Interviewer: What stands out about this site is a glutamate on an exposed strand, with greasy residues around it. What protein is this, and what faces that glutamate?

Designer: The target is the gamma-butyrobetaine hydroxylase-like N-terminal domain-containing protein from Chloroflexota, perhaps one domain of it. The binder is a nanobody. Everything here is computed: the structures are models, and a "tighter" or "weaker" binder means a forecast shift in binding that nobody has measured.

Interviewer: Here are the two sequences, each numbered straight along its chain.

Target: MTELIKPKDIQTNNSVVVINWEDGHKSIYGARDLRLRCPCAQCIDEWTGEARLDQNTVPTQVEAVEHMLVGNYAVQFLWSDVHYTGIYTFQVLRALCMCELCSSACQ

Starting nanobody: QVQLVESGGGLVQAGGSLRLSCAASGRLDDFILIGWFRQAPGKERDIVAAISIRKDKEYYADSVKGRFTISRDNAKNTVYLQMNSLKPEDTAVYYCNAMYGSYEYGGYYHSWGQGTQVTVSS

Co-folded model of the target and the binder:
Amino acid sequence: MTELIKPKDIQTNNSVVVINWEDGHKSIYGARDLRLRCPCAQCIDEWTGEARLDQNTVPTQVEAVEHMLVGNYAVQFLWSDVHYTGIYTFQVLRALCMCELCSSACQ
Amino acid sequence: QVQLVESGGGLVQAGGSLRLSCAASGRLDDFILIGWFRQAPGKERDIVAAISIRKDKEYYADSVKGRFTISRDNAKNTVYLQMNSLKPEDTAVYYCNAMYGSYEYGGYYHSWGQGTQVTVSS
């Protein structure tokens, strides 16, 4: 039981990112929330694991301008603040899912 | 390599206006995003404003929204930053940045200008 749940569809519109998953889940993320959680070395100190990103430098209206699948396991976003170096695995995106089913189970 | 040349910086009193220009060596329509960043002494370089070419949409940092306007002139391959109601905290070196390329062709690329100094006196 090691198969990764994959996106069926990813939509980047206005201030949200929407992922419809192959298992029928639908994730809706705030674009700024995802941007603030960027996992790249510029945003996370690779020596200490602490956040390098100052939240105040990320505009409230930030959006995902483009996206691209990386292999069969991740997606990369181009953000409107011209940031693009983060690779978000599907595992991480599912763990951040706040759909009613996921949110209810975690509470 | 796309080259970017900023101009229009200078010294201005608080409440004044400046217009920055960024002339590109390539066609603006070949870019994905074009933006302005600024770096104050002792601070990191921060986004000020950007234009998405494909979405034809402008984005602004919270601190400049309503005061600054980014625009473009495709015929001149130039992007502008109109800065109104300037404050001393707007003092910084302003840099133009263009992003181009695509995942289809090997990834995204940046070009930066050399920067232009803006100084706002109180």
């Amino acid at each position: 039981m090691t198969e990764l749940i994959k996106p069926k569809d990813i939509q980047t519109n206005n201030s949200v990112v929407v992922i419809n998953w192959e298992d029928g889940h639908k994730s809706i993320y705030g674009a700024r929330d995802l941007r603030l959680r960027c996992p790249c070395a510029q945003c996370i100190d690779e020596w200490t694991g602490e956040a390098r990103l100052d939240q105040n430098t990320v505009p409230t209206q930030v959006e995902a301008v483009e996206h691209m699948l990386v292999g069969n396991y991740a997606v990369q976003f181009l953000w409107s603040d011209v940031h693009y170096t983060g690779i978000y695995t599907f595992q991480v995106l599912r763990a951040l899912c706040m759909c009613e089913l996921c949110s209810s189970a975690c509470q | 390599q796309v080259q970017l040349v900023e101009s229009g910086g200078g010294l201005v009193q608080a409440g004044g206006s400046l217009r920055l220009s960024c002339a590109a060596s390539g066609r603006l329509d070949d870019f994905i995003l074009i933006g302005w960043f600024r770096q104050a002494p002792g601070k990191e370089r921060d986004i000020v404003a950007a234009i998405s070419i494909r979405k034809d949409k402008e984005y602004y940092a919270d601190s400049v929204k309503g005061r600054f306007t980014i625009s473009r002139d495709n015929a001149k391959n130039t992007v502008y930053l109109q800065m109104n109601s300037l404050k001393p905290e707007d003092t910084a070196v302003y840099y133009c940045n263009a992003m181009y390329g695509s995942y289809e062709y090997g990834g995204y690329y940046h070009s930066w200008g050399q920067g232009t100094q803006v100084t706002v006196s109180s």

Designer: The glutamate is the target's Glu66. In the starting model, the binder's Arg54 forms a salt bridge with it and Tyr108 hydrogen-bonds to it. Nearby, Lys57 pairs with the target's Glu63, which also takes a hydrogen bond from or to Tyr59. Leu33, Met99 and Tyr108 cover a greasy patch around the target's Leu78, Val82 and Tyr84. This start is the first working design.

Interviewer: The first round pairs Tyr59 to Leu, in CDR2, with Tyr103 to Trp, in CDR3. How does it fare?

Designer: It is predicted to bind more weakly, so the start stays. Tyr59 packs on the target's Glu63 and Ser80 and hydrogen-bonds to Glu63; Tyr103 packs on Met68. The model finds no reliable placement for the double mutant. Leucine cannot make tyrosine's hydrogen bond, which may contribute, but the two mutations aren't separated.

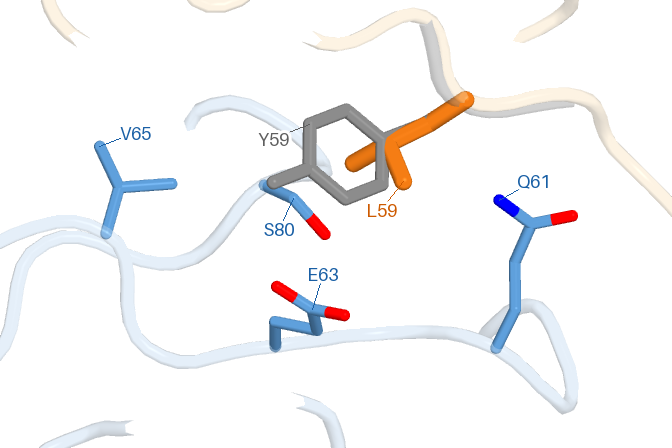
Tyr59 to Leu is shown beside the target's Gln61, Glu63, Val65 and Ser80, with the old side chain gray, the new one orange and the target's residues blue. Throughout, dashed lines are the polar contacts of just the one model drawn; the text follows the consensus of the predictions, so the two can differ.

Interviewer: Next, Asn97 to His comes with Tyr108 to Lys, both in CDR3.

Designer: That pair scores far below the working design, which is kept. Asn97 only grazes the target's Val82, while Tyr108 packs on Leu78 and Tyr84 and bonds to Glu66. The new pose is unreliable. Lysine's charge could suit Glu66, but it probably sits poorly against the greasy neighbors.

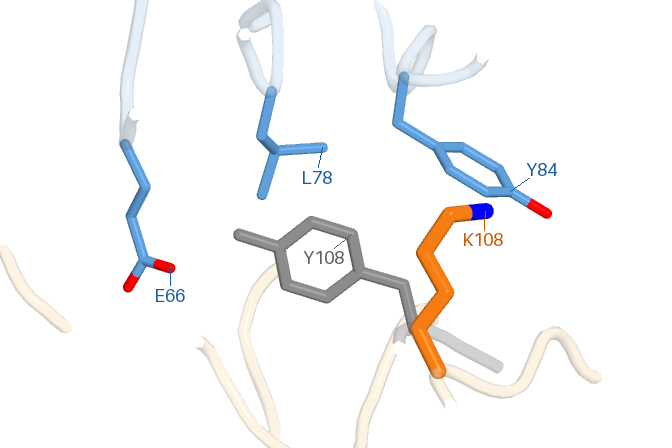
Tyr108 to Lys is shown beside the target's Glu66, Leu78 and Tyr84.

Interviewer: Then Tyr108 to Pro, together with Ser52 to Gly in CDR2?

Designer: There is essentially no change in the prediction, and the start still stands. Ser52 loses a faint touch on the target's Val65. Proline keeps only a light touch on Tyr84, giving up the bond to Glu66 and the packing on Leu78. The contacts don't explain why so much loss costs so little.

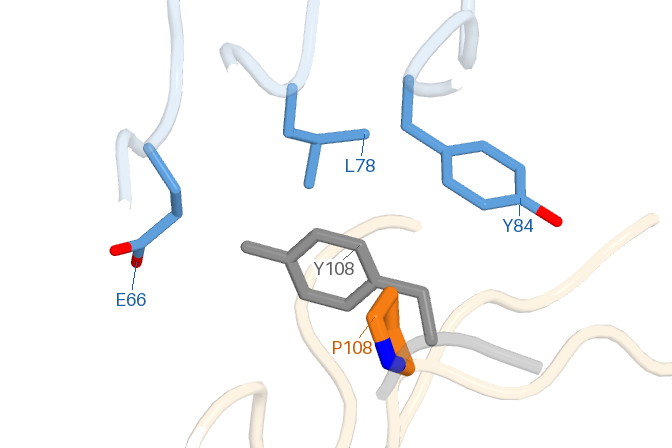
Tyr108 to Pro is shown beside the target's Glu66, Leu78 and Tyr84.

Interviewer: Lys55, also in CDR2, packs on Val65. What about Lys55 to Gly alone?

Designer: It scores level with the working design and isn't adopted. Glycine has no side chain to reach Val65, and Tyr103 also drops its packing on Met68, while Leu33 gains Ser80. Lysine's contact here seems dispensable, perhaps because its charge has no partner in that patch.

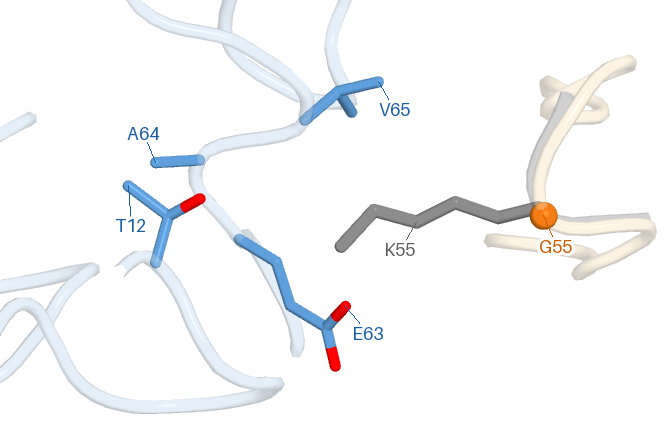
Lys55 to Gly is shown beside the target's Thr12, Glu63, Ala64 and Val65.

Interviewer: Two CDR3 residues with no steady contact change next: Ser102 to Asp and Gly107 to Tyr.

Designer: The pair is predicted to bind more tightly, and it becomes the working design. Both new side chains only brush the target's Met68. The clearer gain is next door, where Tyr103 now packs on Glu66 and hydrogen-bonds to it. The mutations may favor that arrangement, though which one matters is unknown.

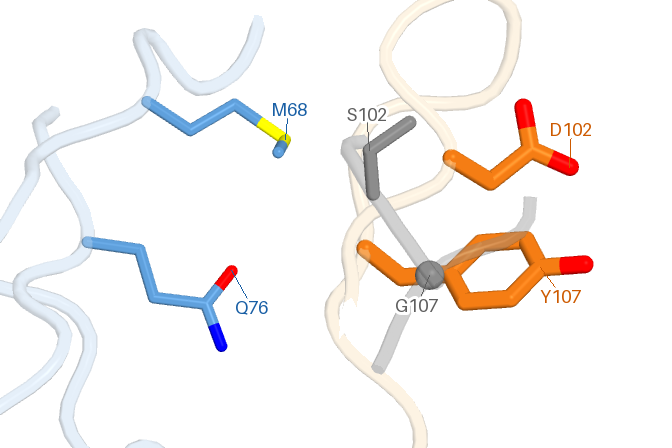
Ser102 to Asp and Gly107 to Tyr are shown beside the target's Met68 and Gln76.

Interviewer: Now CDR2 turns greasier, with Ser52 to Leu and Lys55 to Leu.

Designer: Much weaker binding is predicted, and the mutations are dropped. Before, Ser52 grazes Val65, while Lys55 packs on it and its side chain hydrogen-bonds to the backbone of the target's Thr12. Afterward no pose can be trusted. Two bulky greasy side chains may fit badly there; since Lys55 to Gly alone costs little, losing lysine's contacts is unlikely to be the whole story.

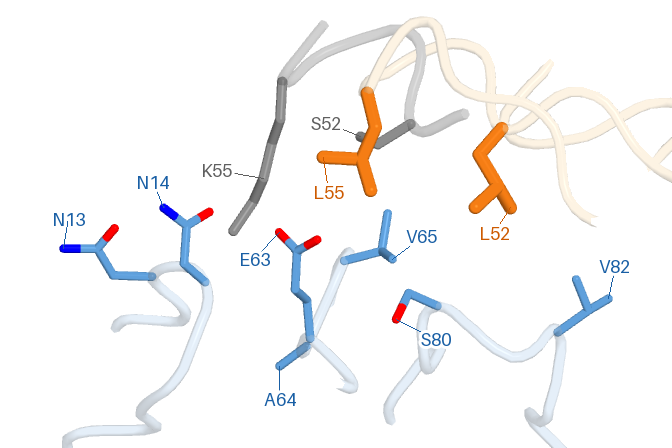
Ser52 to Leu and Lys55 to Leu are shown near the target's Asn13, Asn14, Glu63, Ala64, Val65, Ser80 and Val82.

Interviewer: Tyr59 to His, this time by itself?

Designer: It falls far below the working design, which remains in place. Tyr59 now packs on the target's Gln61, Glu63, Val65 and Ser80 and bonds to Glu63. With histidine, the modelled placement becomes unreliable. The ring is smaller, so it probably covers less of this surface.

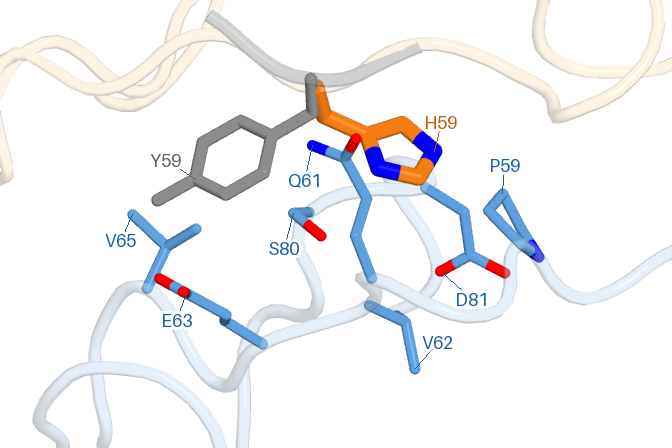
Tyr59 to His is shown near the target's Pro59, Gln61, Val62, Glu63, Val65, Ser80 and Asp81.

Interviewer: The same Tyr59 to His returns with Gly106 to Glu, in CDR3.

Designer: Again the prediction is far weaker, and nothing is carried forward. Gly106 lightly touches Met68 and Gln76, and the variant has no dependable pose. Histidine alone already does this badly, so the round says little about glutamate at 106.

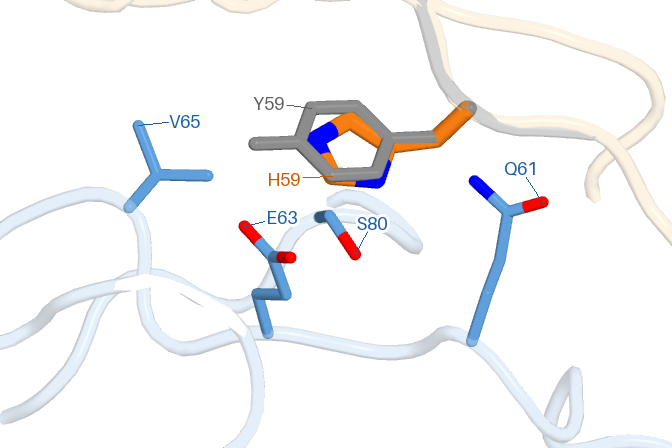
Tyr59 to His is shown beside the target's Gln61, Glu63, Val65 and Ser80.

Interviewer: Asn97 to Arg, at the spot that grazes Val82?

Designer: The score hardly moves, so the working design is unchanged. Arginine does gain contacts: it packs on Val82, and its side chain hydrogen-bonds to that residue's backbone. A long, charged side chain may pay for those gains elsewhere, for instance by giving up water.

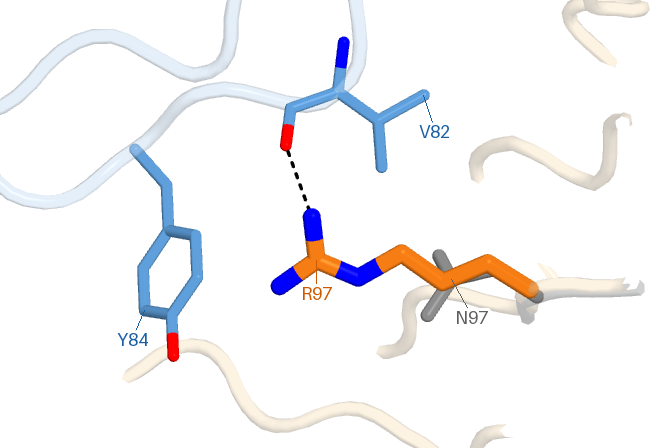
Asn97 to Arg is shown beside the target's Val82 and Tyr84.

Interviewer: Next come Tyr59 to Arg and Gly101 to Arg.

Designer: This pair scores far below, and both are set aside. Gly101 has no steady contact to lose, whereas Tyr59 has the broad packing and the bond to Glu63. Arginine's charge could suit Glu63, yet no trustworthy pose emerges. Losing the aromatic ring is a likely factor, though the second arginine may share the blame.

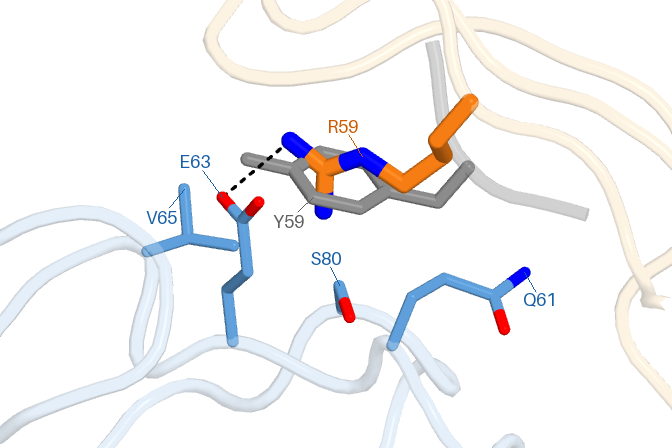
Tyr59 to Arg is shown beside the target's Gln61, Glu63, Val65 and Ser80.

Interviewer: Both CDR3 tyrosines near Glu66 change now: Tyr103 to Glu and Tyr108 to Ser.

Designer: A large loss is predicted, and the working design holds. Tyr103 packs on Glu66 and Met68; Tyr108 packs on Met68, Gln76, Leu78 and Tyr84; both bond to Glu66. The replacement pose is not dependable. A glutamate facing Glu66 should repel it, and serine is too small to cover the greasy patch, but the shares can't be split.

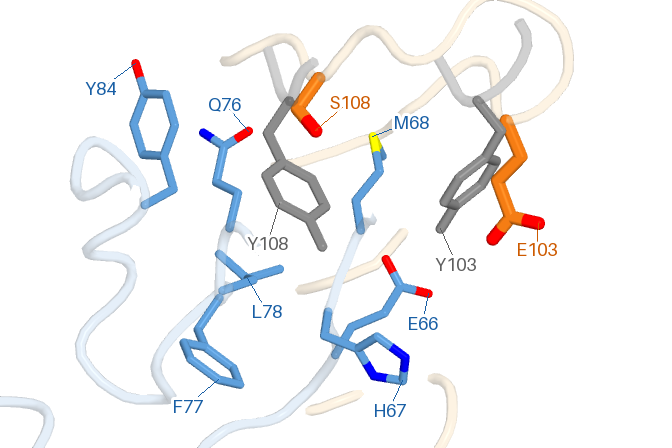
Tyr103 to Glu and Tyr108 to Ser are shown near the target's Glu66, His67, Met68, Gln76, Phe77, Leu78 and Tyr84.

Interviewer: And Tyr103 to His alone?

Designer: It comes out about even, so tyrosine stays. Histidine makes no steady contact, and Tyr108 loses its bond to Glu66 as well. Those bonds may add little net strength, since polar groups must give up water to form them.

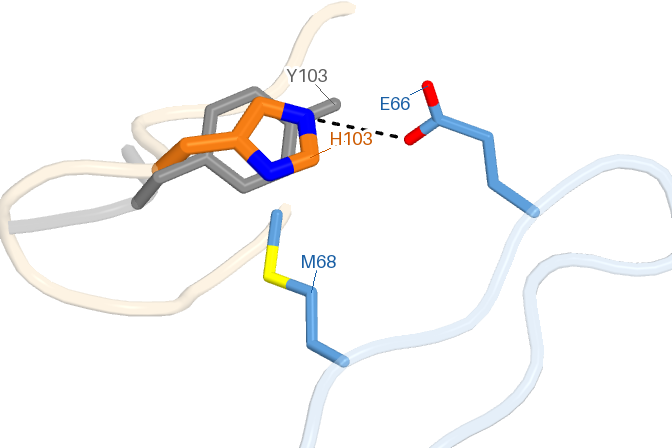
Tyr103 to His is shown beside the target's Glu66 and Met68.

Interviewer: Tyr108 to Pro comes back, now with Glu58 to Lys in CDR2.

Designer: This time the pair is predicted to bind more weakly and is not kept. Glu58's backbone hydrogen bond to the target's Gln61 disappears. Proline packs only on Tyr84, although Tyr107 picks up Gln76. Proline's small surface is a plausible cause, but the change at 58 is mixed in.

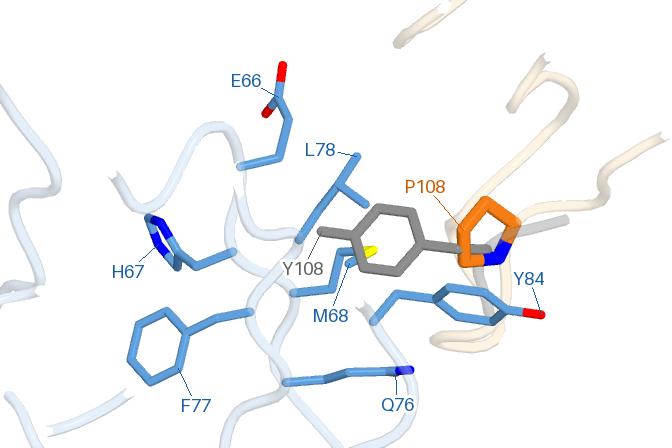
Tyr108 to Pro is shown near the target's Glu66, His67, Met68, Gln76, Phe77, Leu78 and Tyr84.

Interviewer: Tyr59 to His and Tyr103 to Trp together?

Designer: The pair scores about the same as the working design, which is retained. Histidine still packs on Glu63 and Ser80. Tryptophan spreads over Glu66, His67, Met68, Gln76, Phe77, Leu78 and Tyr84, while Tyr108 loses its bond to Glu66. As histidine alone does far worse, the large tryptophan ring probably compensates.

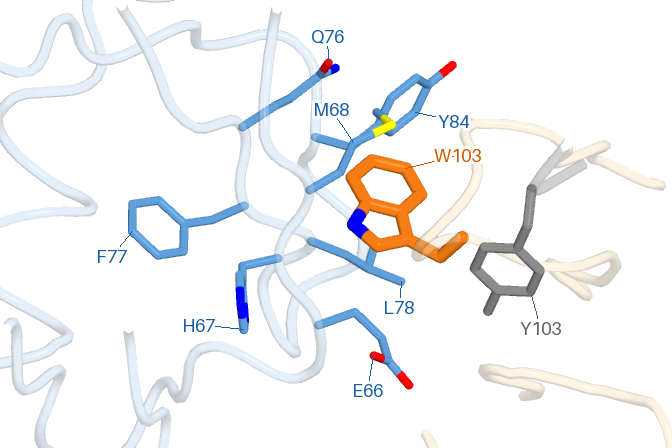
Tyr103 to Trp is shown near the target's Glu66, His67, Met68, Gln76, Phe77, Leu78 and Tyr84.

Interviewer: Now Gly106 to Arg with Tyr108 to Phe, which removes a hydroxyl.

Designer: Tighter binding is predicted, and both mutations enter the working design. Arg106 packs on Met68 and Leu69. Phe108 gives up the bond to Glu66 but keeps tyrosine's packing and adds His67. Phenylalanine suits a mostly greasy patch, though the credit can't be divided between the two.

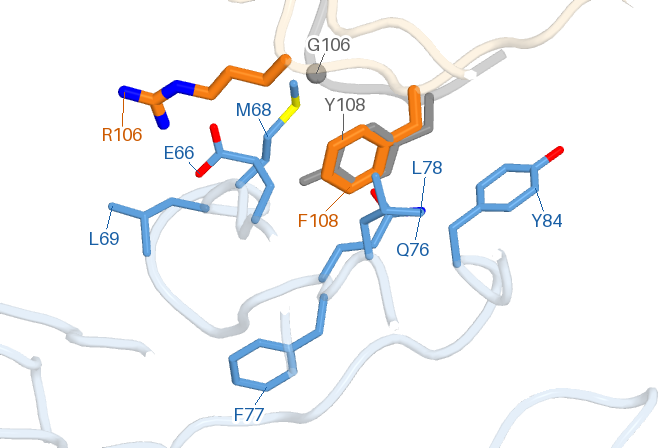
Gly106 to Arg and Tyr108 to Phe are shown near the target's Glu66, Met68, Leu69, Gln76, Phe77, Leu78 and Tyr84.

Interviewer: Ser52 to Asp, on its own?

Designer: It scores above the working design and replaces it. The contacts don't account for this: aspartate grazes Val65 just as serine does, and Arg106 even loses Met68. The benefit may lie within the nanobody, but that is a guess.

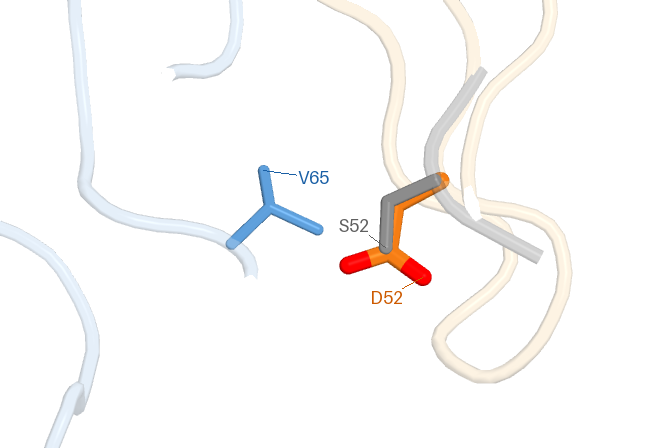
Ser52 to Asp is shown beside the target's Val65.

Interviewer: Then Tyr107 to Glu, with Phe108 going back to Tyr.

Designer: The pair lands far below, so Tyr107 and Phe108 stay. Tyr107 only brushes Met68, and Phe108 holds its broad packing; the variant's pose can't be relied on. Tyrosine at 108 serves earlier working designs well, so suspicion falls on the new negative charge near Met68 and Glu66, without proof.

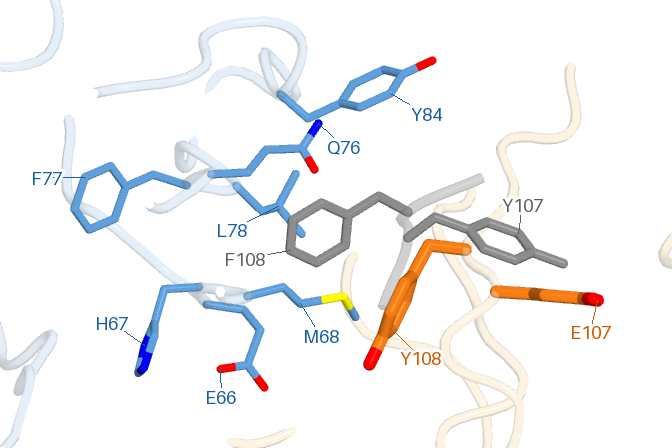
Tyr107 to Glu and Phe108 to Tyr are shown near the target's Glu66, His67, Met68, Gln76, Phe77, Leu78 and Tyr84.

Interviewer: Leu33 to Asp, in CDR1, joins Arg106 to Val.

Designer: Far weaker binding is predicted, and neither is adopted. Leu33 packs on Val65, Leu78, Ser80 and Val82; Arg106 packs on Leu69. No solid pose survives. A charged aspartate among greasy residues is the likelier problem, but valine isn't tested alone.

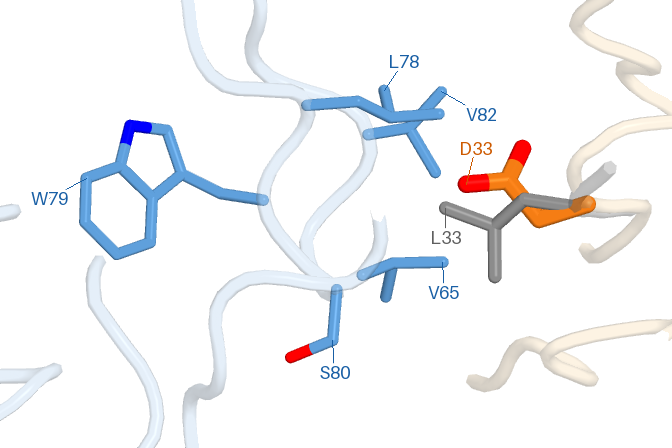
Leu33 to Asp is shown near the target's Val65, Leu78, Trp79, Ser80 and Val82.

Interviewer: Two trims follow: Ile34 to Val in CDR1 and Met99 to Val in CDR3.

Designer: The pair is predicted to bind more tightly and becomes the working design. Residue 34 touches nothing on the target before or after. Val99 keeps Leu78 and Tyr84 but loses Val82, so the contacts don't explain the gain. Better packing inside the nanobody is possible.

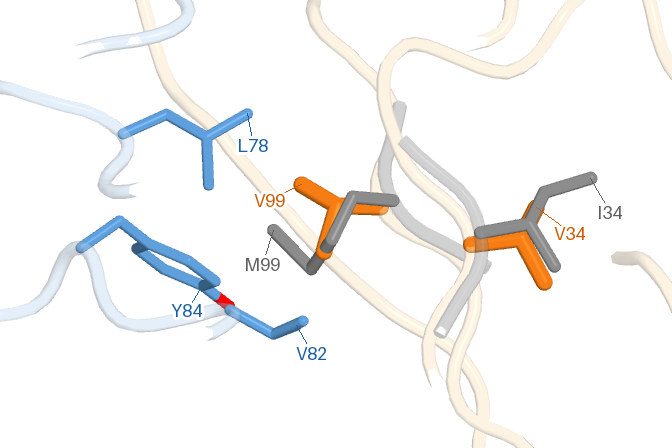
Ile34 to Val and Met99 to Val are shown beside the target's Leu78, Val82 and Tyr84.

Interviewer: Where does that leave the design?

Designer: This last version is the overall best, predicted to bind far more tightly than the start. It carries Ile34 to Val, Ser52 to Asp, Met99 to Val, Ser102 to Asp, Gly106 to Arg, Gly107 to Tyr and Tyr108 to Phe.

Final nanobody: QVQLVESGGGLVQAGGSLRLSCAASGRLDDFILVGWFRQAPGKERDIVAAIDIRKDKEYYADSVKGRFTISRDNAKNTVYLQMNSLKPEDTAVYYCNAVYGDYEYRYFYHSWGQGTQVTVSS

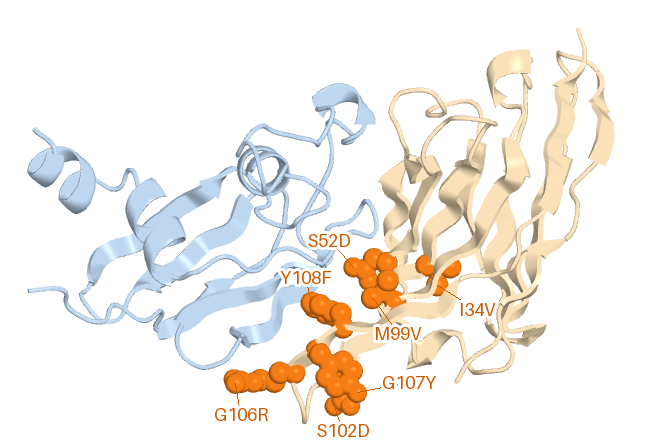
The whole final complex has the target in pale blue and the binder in pale orange, with the side chains that differ from the start as orange spheres.

Interviewer: So what does this target want from a binder?

Designer: The predictions favor a greasy, aromatic center with positive charge beside it. Position 108 does best with a broad aromatic ring, Phe or Tyr, over the target's Met68, Leu78 and Tyr84; proline gives mixed results, and lysine and serine appear only in losing pairs. Position 59 favors tyrosine against Glu63, Val65 and Ser80, with histidine tolerated only alongside Trp103. Position 33 wants a greasy side chain, as far as one paired test can show.

Arg54 and Lys57 match the target's Glu66 and Glu63 in charge and are sensible to keep, though no round tests them. Position 103 is more forgiving: histidine holds level alone. At 55, glycine is tolerated, but leucine fails alongside Leu52. At 52, aspartate helps for reasons the contacts don't show. What to avoid is negative charge at 33, 103 or 107, with the caution that each of those losses comes from a pair.